User: How can an antibody grip a surface where charged arginines lie beside nonpolar side chains and exposed backbone? The target is a cupin domain-containing protein from Alphaproteobacteria, and the binder is an Fv, numbered sequentially along each chain.

Target: MEFRRRTLDKGAAIGPHRIDHDEVYQVVTGEGEVTSDGVTRRVGAGTTVYLYSGASVGIAQRGTRPLALVVAYPLAAPVR

Starting binder: VH: QVQLQESGAEVMKPGASVKISCKATGYTSTNNDIEWMKQRPGGGLEYIGEIDIDDGSAYYNEKFKGKATFTADTSSNTAYMQLSSLTSEDSAVYYCARGDGVPEYWGQGTTLTVSS VL: DIELTQSPATLSVTPGDSVSLSCRASQSVDTGLHWYQQKSHEPPRLLIKYAKELESGIPSRFSGSGSGTDFTLSINSVETEDFGMYFCGQTWQKPSTFGGGTKLEIK

Structure prediction before any mutation:
Amino acid sequence: MEFRRRTLDKGAAIGPHRIDHDEVYQVVTGEGEVTSDGVTRRVGAGTTVYLYSGASVGIAQRGTRPLALVVAYPLAAPVR
Amino acid sequence: QVQLQESGAEVMKPGASVKISCKATGYTSTNNDIEWMKQRPGGGLEYIGEIDIDDGSAYYNEKFKGKATFTADTSSNTAYMQLSSLTSEDSAVYYCARGDGVPEYWGQGTTLTVSS
Amino acid sequence: DIELTQSPATLSVTPGDSVSLSCRASQSVDTGLHWYQQKSHEPPRLLIKYAKELESGIPSRFSGSGSGTDFTLSINSVETEDFGMYFCGQTWQKPSTFGGGTKLEIK
């Protein structure tokens, strides 16, 4: 399991990209919008989002504060 | 405000190793990744891979595994790419780049010449 | 890897002409396709991100369109500073890949 921190400053966004593993976003502070496969949902502090492998994922900061979140995903199994 | 400053041009002999630096200044809002690209004369751009400056995690394009090695110094906000076992095929301009999911800010490029 | 094919390889025009440059992906990249300009001995300059979003500081004569596999960069009324190389690049799926480029040159 890998955990990474991400912070989107006011007005920042990461556009659509395909994820290669399941991912969890845990919003720590701020507000934003997560778009997955064309469906957009508002997120805020305490929100947890589960995203499935192969999904189109984008995320945008909203509101007046930076959007801070933790991204968690499994490490790939060892391959010979 | 965001600037990437690469180390200067290098002339190297075959079989040597070289380390190229990329110092980032200015605040980036969403990611700590530095991406590396190669461009041979008259050729297109090739993505080598990327490194997160804060935790050192790296992704390598399979084509460059064993050729390129990324390191970073978080305190100086500097990424490094080492190229090993140099051949004439490694002669190129190397760019570092940064941005929010897309390479938006680019270094000035480091010209590497490998000659006997 | 996702291959990006640009056409034409060279486009010769007179300032004031309007032009379109094509980029075709070997499989869908959704909207994760970007356009760059590169002049001699300079790094690439991002023009359009995510197919159609104009980068800050880029003149409005540049525009992008498309999704999936077929993308177009349009330049309305080419100016003398627009001559150079144009590349598409995709960040939809790793490894990121770039097209071979289109040279925009003065006729």

Reply: It has to balance charge pairing, hydrogen bonding and packing against the cost of displacing water. Every structure here, and every verdict on binding, is computed rather than measured.

User: The first candidate is VH S57→D, at a serine that grazes target E2 and R4. Would the complex be more or less stable?

Reply: Less stable, by prediction, so the start remains the running best. No reliable pose emerges, though repulsion from target E2 is a plausible cause.

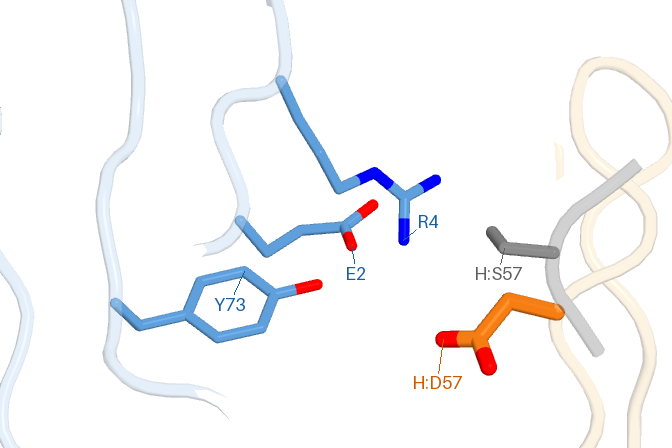
VH S57→D near target E2, R4 and Y73, with the old side chain gray, the new one orange and target residues blue. Here and below, any dashes link polar atoms that lie close in one sampled model; the text follows the consensus of the predictions, so the two can differ.

User: Consider VH S29→A/VH T30→E/VL Y50→L. The serine skims target T7 and D9. The threonine shares a backbone hydrogen bond with target T7 and rests against L8 and I14. The tyrosine covers target G15 and P16, hydrogen-bonding to the G15 backbone. Does this raise, lower or preserve binding?

Reply: It lowers predicted binding and is dropped. The pose is uncertain. Leucine cannot make the tyrosine's hydrogen bond, but any of these substitutions could contribute.

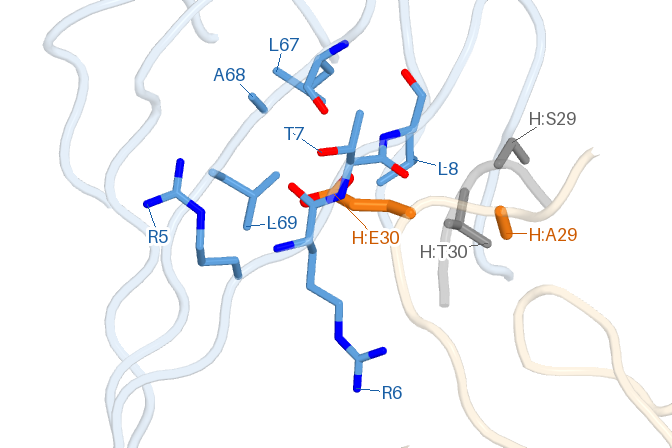
VH S29→A/VH T30→E, overlaid on the earlier pose beside target R5 to L8 and L67 to L69.

User: In VH T30→E/VH D52→H/VL D30→V, that same threonine goes, along with a VH aspartate salt-bridged to target R4 and a VL aspartate brushing target P16 and S56. Does the binder stick better?

Reply: No, it is predicted to stick worse, and the start stays. With no dependable pose, losing the salt bridge is only one possible explanation.

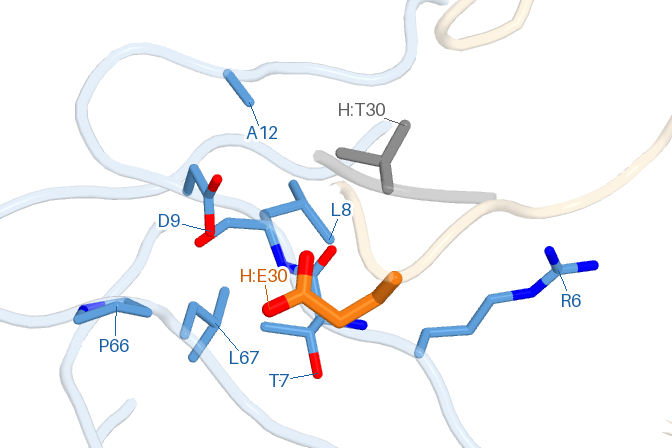
VH T30→E, overlaid on the earlier pose near target R6, T7, L8 and D9.

User: VH S57 grazes target E2 and R4, while VH D100 just reaches target A12, A13 and I14. Is binding enhanced by VH S57→A/VH D100→L?

Reply: Yes, modelled binding is enhanced, making this the running best. The alanine only skims target R4, while the leucine packs against target I14. That nonpolar patch probably suits leucine better than a carboxylate, although neither substitution is tested alone.

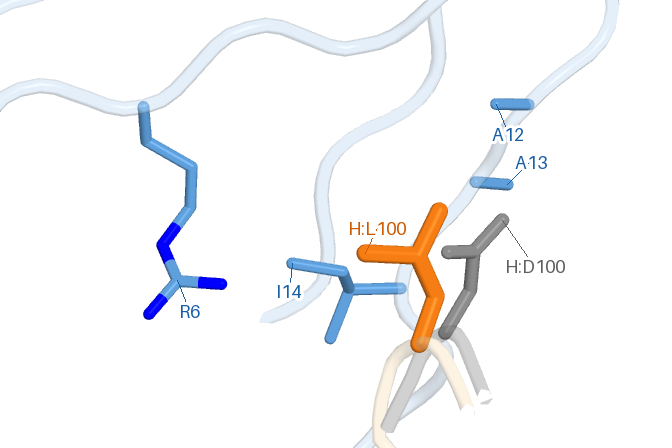
VH D100→L with target R6, A12, A13 and I14.

User: VL D30→E lengthens the aspartate brushing target P16 and S56. Is that beneficial, detrimental or neutral?

Reply: Strongly detrimental in the prediction, so aspartate stays. There is no trustworthy pose, and such faint original contacts don't explain so large a loss.

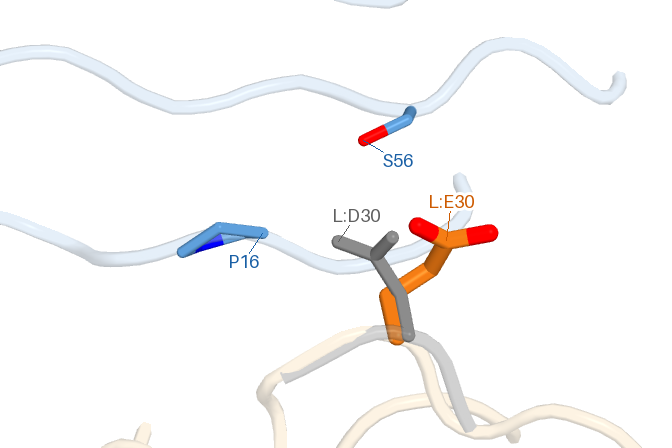
VL D30→E, overlaid on the earlier pose beside target P16 and S56.

User: VH T30 hydrogen-bonds to target T7, and VH D52 pairs with target R4. VL W92 lies across target P16, H17, R18 and S56, bonding backbone to backbone with R18. Does VH T30→Q/VH D52→E/VL W92→S reduce affinity?

Reply: Yes, computed affinity decreases, and the candidate is discarded. Its pose is unresolved. Serine probably cannot replace the broad indole surface, though the VH substitutions may also matter.

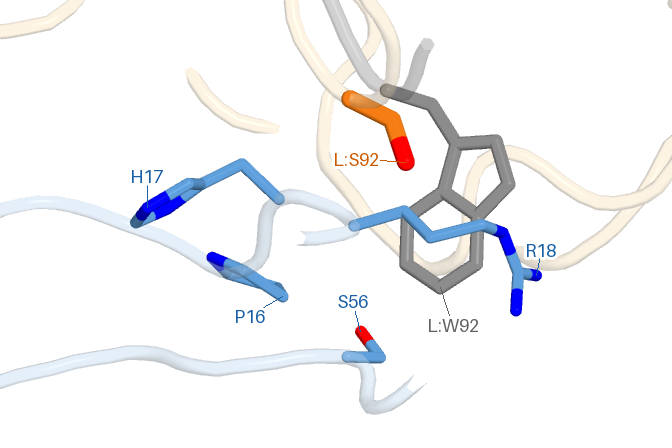
VL W92→S with target P16, H17, R18 and S56.

User: VH L100 rests on target I14, and VH V102 has no consistent contact. Would VH L100→D/VH V102→P make the complex more or less stable?

Reply: Far less stable, as modelled, so both residues stay. No convincing pose forms. Aspartate likely forfeits nonpolar packing, and proline may distort CDR-H3.

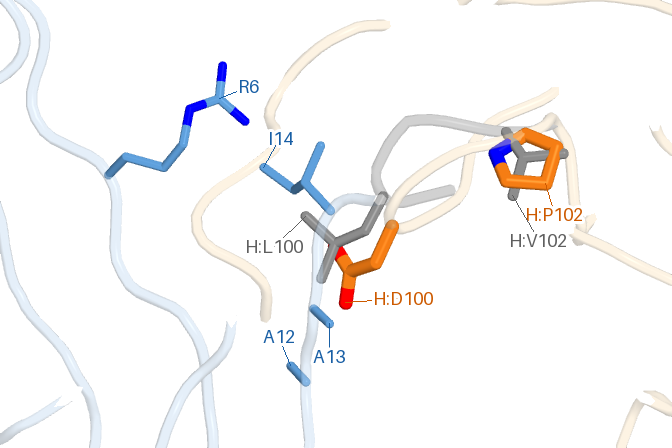
VH L100→D/VH V102→P, overlaid on the earlier pose near target R6, A12, A13 and I14.

User: VL Q93, in CDR-L3, hardly reaches target R18. Does VL Q93→E raise, lower or preserve binding?

Reply: It greatly raises predicted binding and joins the running best. The glutamate forms a salt bridge with target R18. Since glutamine and glutamate are similar in size, the added charge is the likely reason.

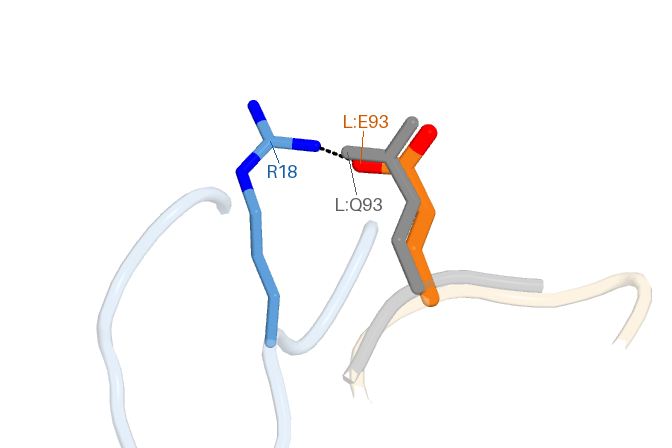
VL Q93→E with target R18.

User: VH D33 forms salt bridges with target R4 and R6. Does VH D33→E make the binder stick better?

Reply: No, expected binding stays roughly level, and aspartate is retained. Glutamate keeps both bridges, suggesting that charge matters more than length here. Nearby, VH D52 loses its packing against target R4, and VH D55 no longer sits close to the like charge of target E2.

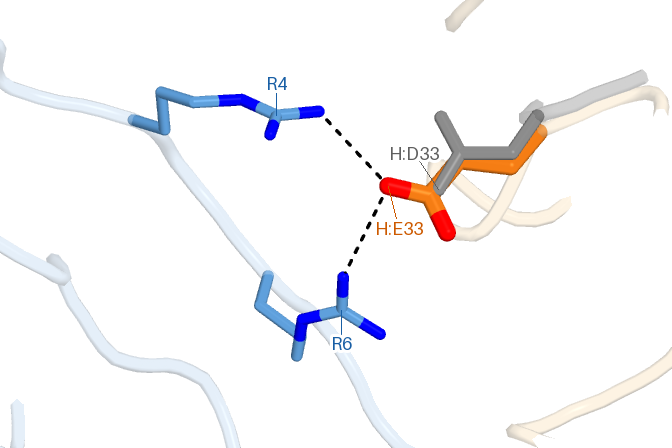
VH D33→E with target R4 and R6.

User: VH A57 lightly touches target E2 and R4. Is binding enhanced by VH A57→D?

Reply: No, it is predicted to diminish, so alanine stays. The aspartate gains a salt bridge with target R4 and a hydrogen bond to target Y73, but lies near target E2. Repulsion and the cost of shedding water may outweigh those gains, which also fits the earlier aspartate here.

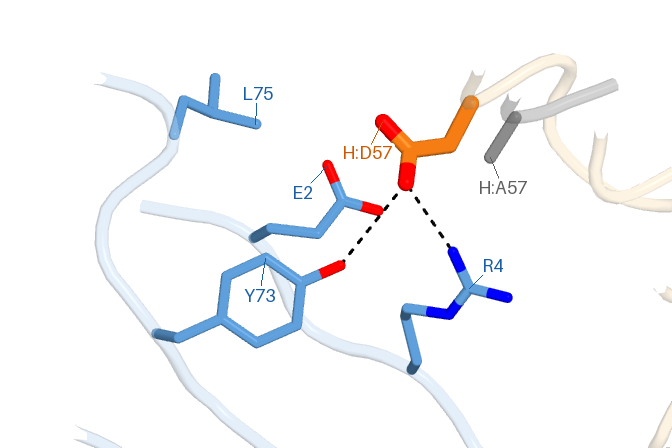
VH A57→D with target E2, R4, Y73 and L75.

User: VL Y50 covers target G15 and P16 and hydrogen-bonds to the G15 backbone. Which label fits VL Y50→I: beneficial, detrimental or neutral?

Reply: Severely detrimental, by prediction, so tyrosine is kept. No credible pose remains. Isoleucine has neither the flat ring nor the hydroxyl, and this stretch of backbone probably favors one or both.

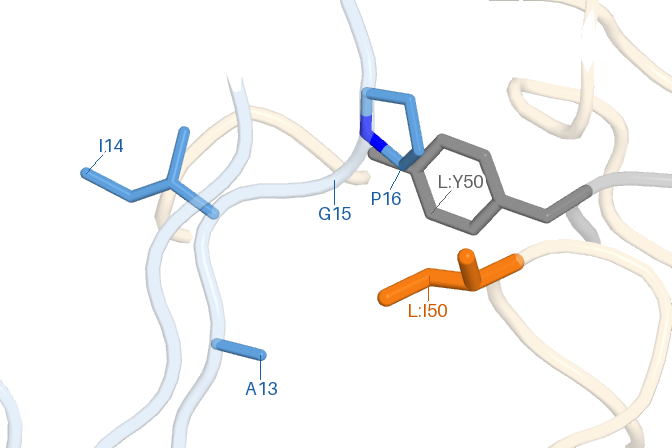
VL Y50→I, overlaid on the earlier pose beside target A13, I14, G15 and P16.

User: VH N32 has no lasting contact, while VL T31 and VL G32 graze target P16. Does VH N32→Y/VL T31→V/VL G32→A reduce affinity?

Reply: No, computed affinity increases, and all three carry forward. The valine packs against target P16, the alanine grazes it, and the tyrosine brushes target R6. VH T28 and VH S29 gain hydrogen bonds to target D9, while VH D52 loses packing against target R4. Nonpolar cover for the proline may help, but the credit cannot be divided.

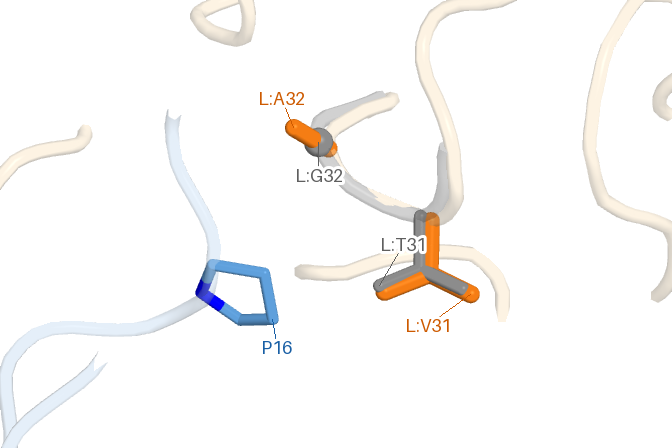
VL T31→V/VL G32→A with target P16.

User: VH D54 makes no persistent contact. Would VH D54→E leave the complex more or less stable?

Reply: About equally stable in the model, so the running best stands. VH D52 regains its packing against target R4, but the glutamate finds no steady partner, which may be why little changes.

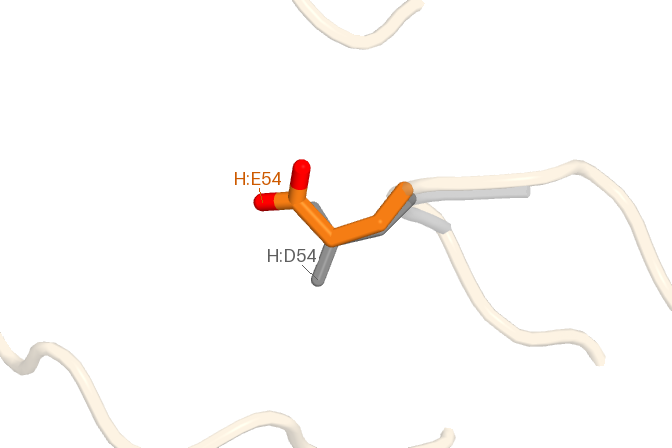
VH D54→E, with no target residue close enough to draw.

User: VH S29 hydrogen-bonds to target D9, and VH V102 still lacks a regular partner. Does VH S29→F/VH V102→L raise, lower or preserve binding?

Reply: It raises predicted binding and becomes the running best, yet neither new residue steadily touches the target. Hydrogen bonds to target D9 shift from VH positions 28, 29 and 30 to VH N31 and VH Y32, and VH N31 settles against target T7. The benefit may come indirectly, through loop shape.

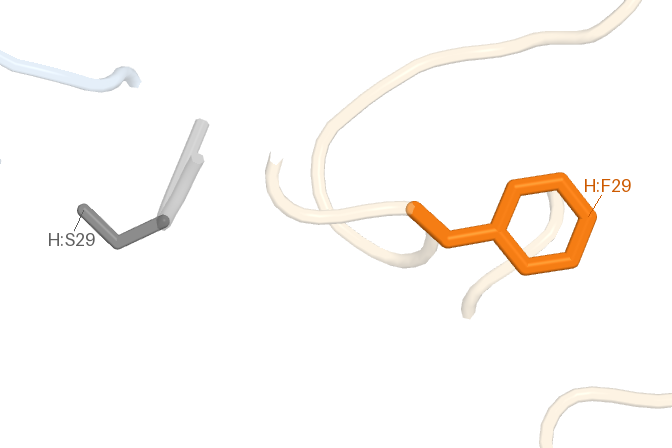
VH S29→F, with the old binder overlaid on the new pose and no target residue close enough to draw.

User: VH N31 contacts target T7 and D9, VL Y50 covers target G15 and P16, and VL E93 pairs with target R18. Does VH N31→H/VL Y50→R/VL E93→P make the binder stick better?

Reply: No, predicted binding is much worse, and the candidate is set aside without a reliable pose. Removing a salt bridge and swapping tyrosine for a positive charge near an arginine-rich surface are both plausible causes.

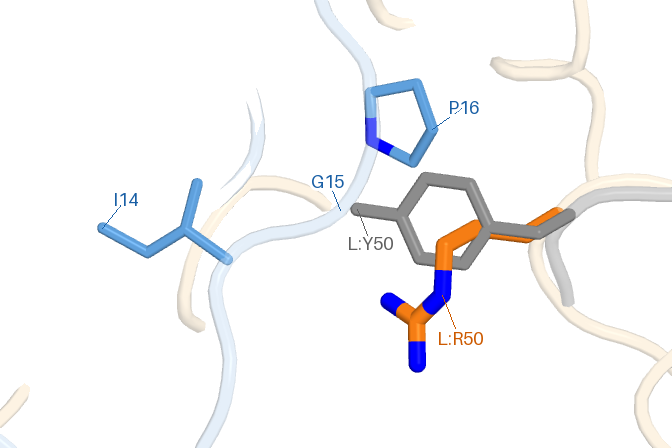
VL Y50→R, overlaid on the earlier pose beside target I14, G15 and P16.

User: VH N31 hydrogen-bonds to target D9, and VL W92 spans target P16, H17, R18 and S56. Is binding enhanced by VH N31→Q/VL W92→Q?

Reply: No, modelled binding is diminished, and neither is kept. VH Q31 still touches target T7 but loses D9, as does the packing of VH Y32. VL Q92 holds target H17 and R18, adding a bond to the R18 backbone, but releases P16 and S56. These losses apparently outweigh the gains, which include a hydrogen bond from VL D30 to target S56.

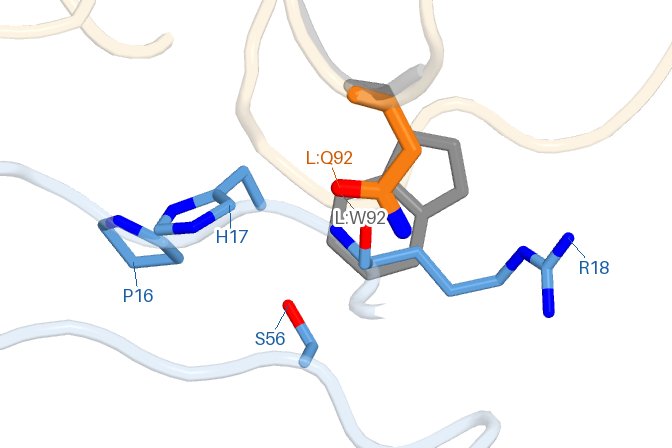
VL W92→Q with target P16, H17, R18 and S56.

User: Which design is best overall?

Reply: The one carrying VH S29→F/N32→Y/S57→A/D100→L/V102→L and VL T31→V/G32→A/Q93→E. It is predicted to bind far better than the start, with a confidently modelled interface.

Final binder: VH: QVQLQESGAEVMKPGASVKISCKATGYTFTNYDIEWMKQRPGGGLEYIGEIDIDDGAAYYNEKFKGKATFTADTSSNTAYMQLSSLTSEDSAVYYCARGLGLPEYWGQGTTLTVSS VL: DIELTQSPATLSVTPGDSVSLSCRASQSVDVALHWYQQKSHEPPRLLIKYAKELESGIPSRFSGSGSGTDFTLSINSVETEDFGMYFCGQTWEKPSTFGGGTKLEIK

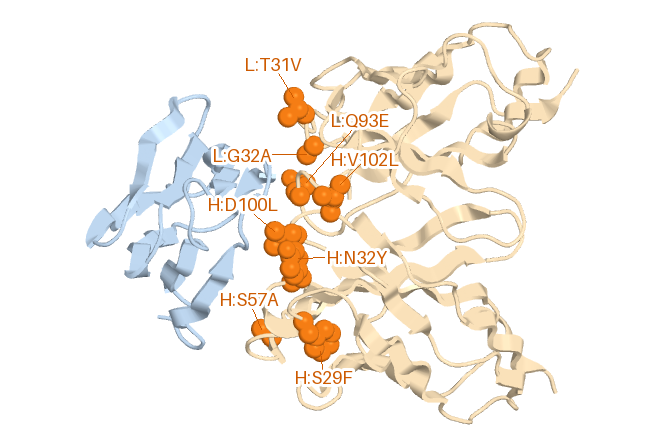
The whole final complex, with the target pale blue, the binder pale orange and side chains that differ from the start as orange spheres.

User: What does this target want from a binder?

Reply: The predictions favor carboxylates facing its arginines. VL E93 against target R18 is the clearest case. In the final model, VH D33 also pairs with target R6, VH D52 and D55 with target R4, and VH D54 with target R5.

They also favor nonpolar side chains on its nonpolar patches: VH L100 on target L8, A13 and I14, and VL V31 on target P16. The aromatics VL Y50 and W92 cover target G15 to R18 and bond to its backbone, while VH N31 and Y32 supply hydrogen bonds to target D9.

They argue against replacing those VL aromatics, lengthening VL D30 to glutamate, or placing aspartate at VH 57, where a salt bridge comes with a like-charged neighbor, target E2.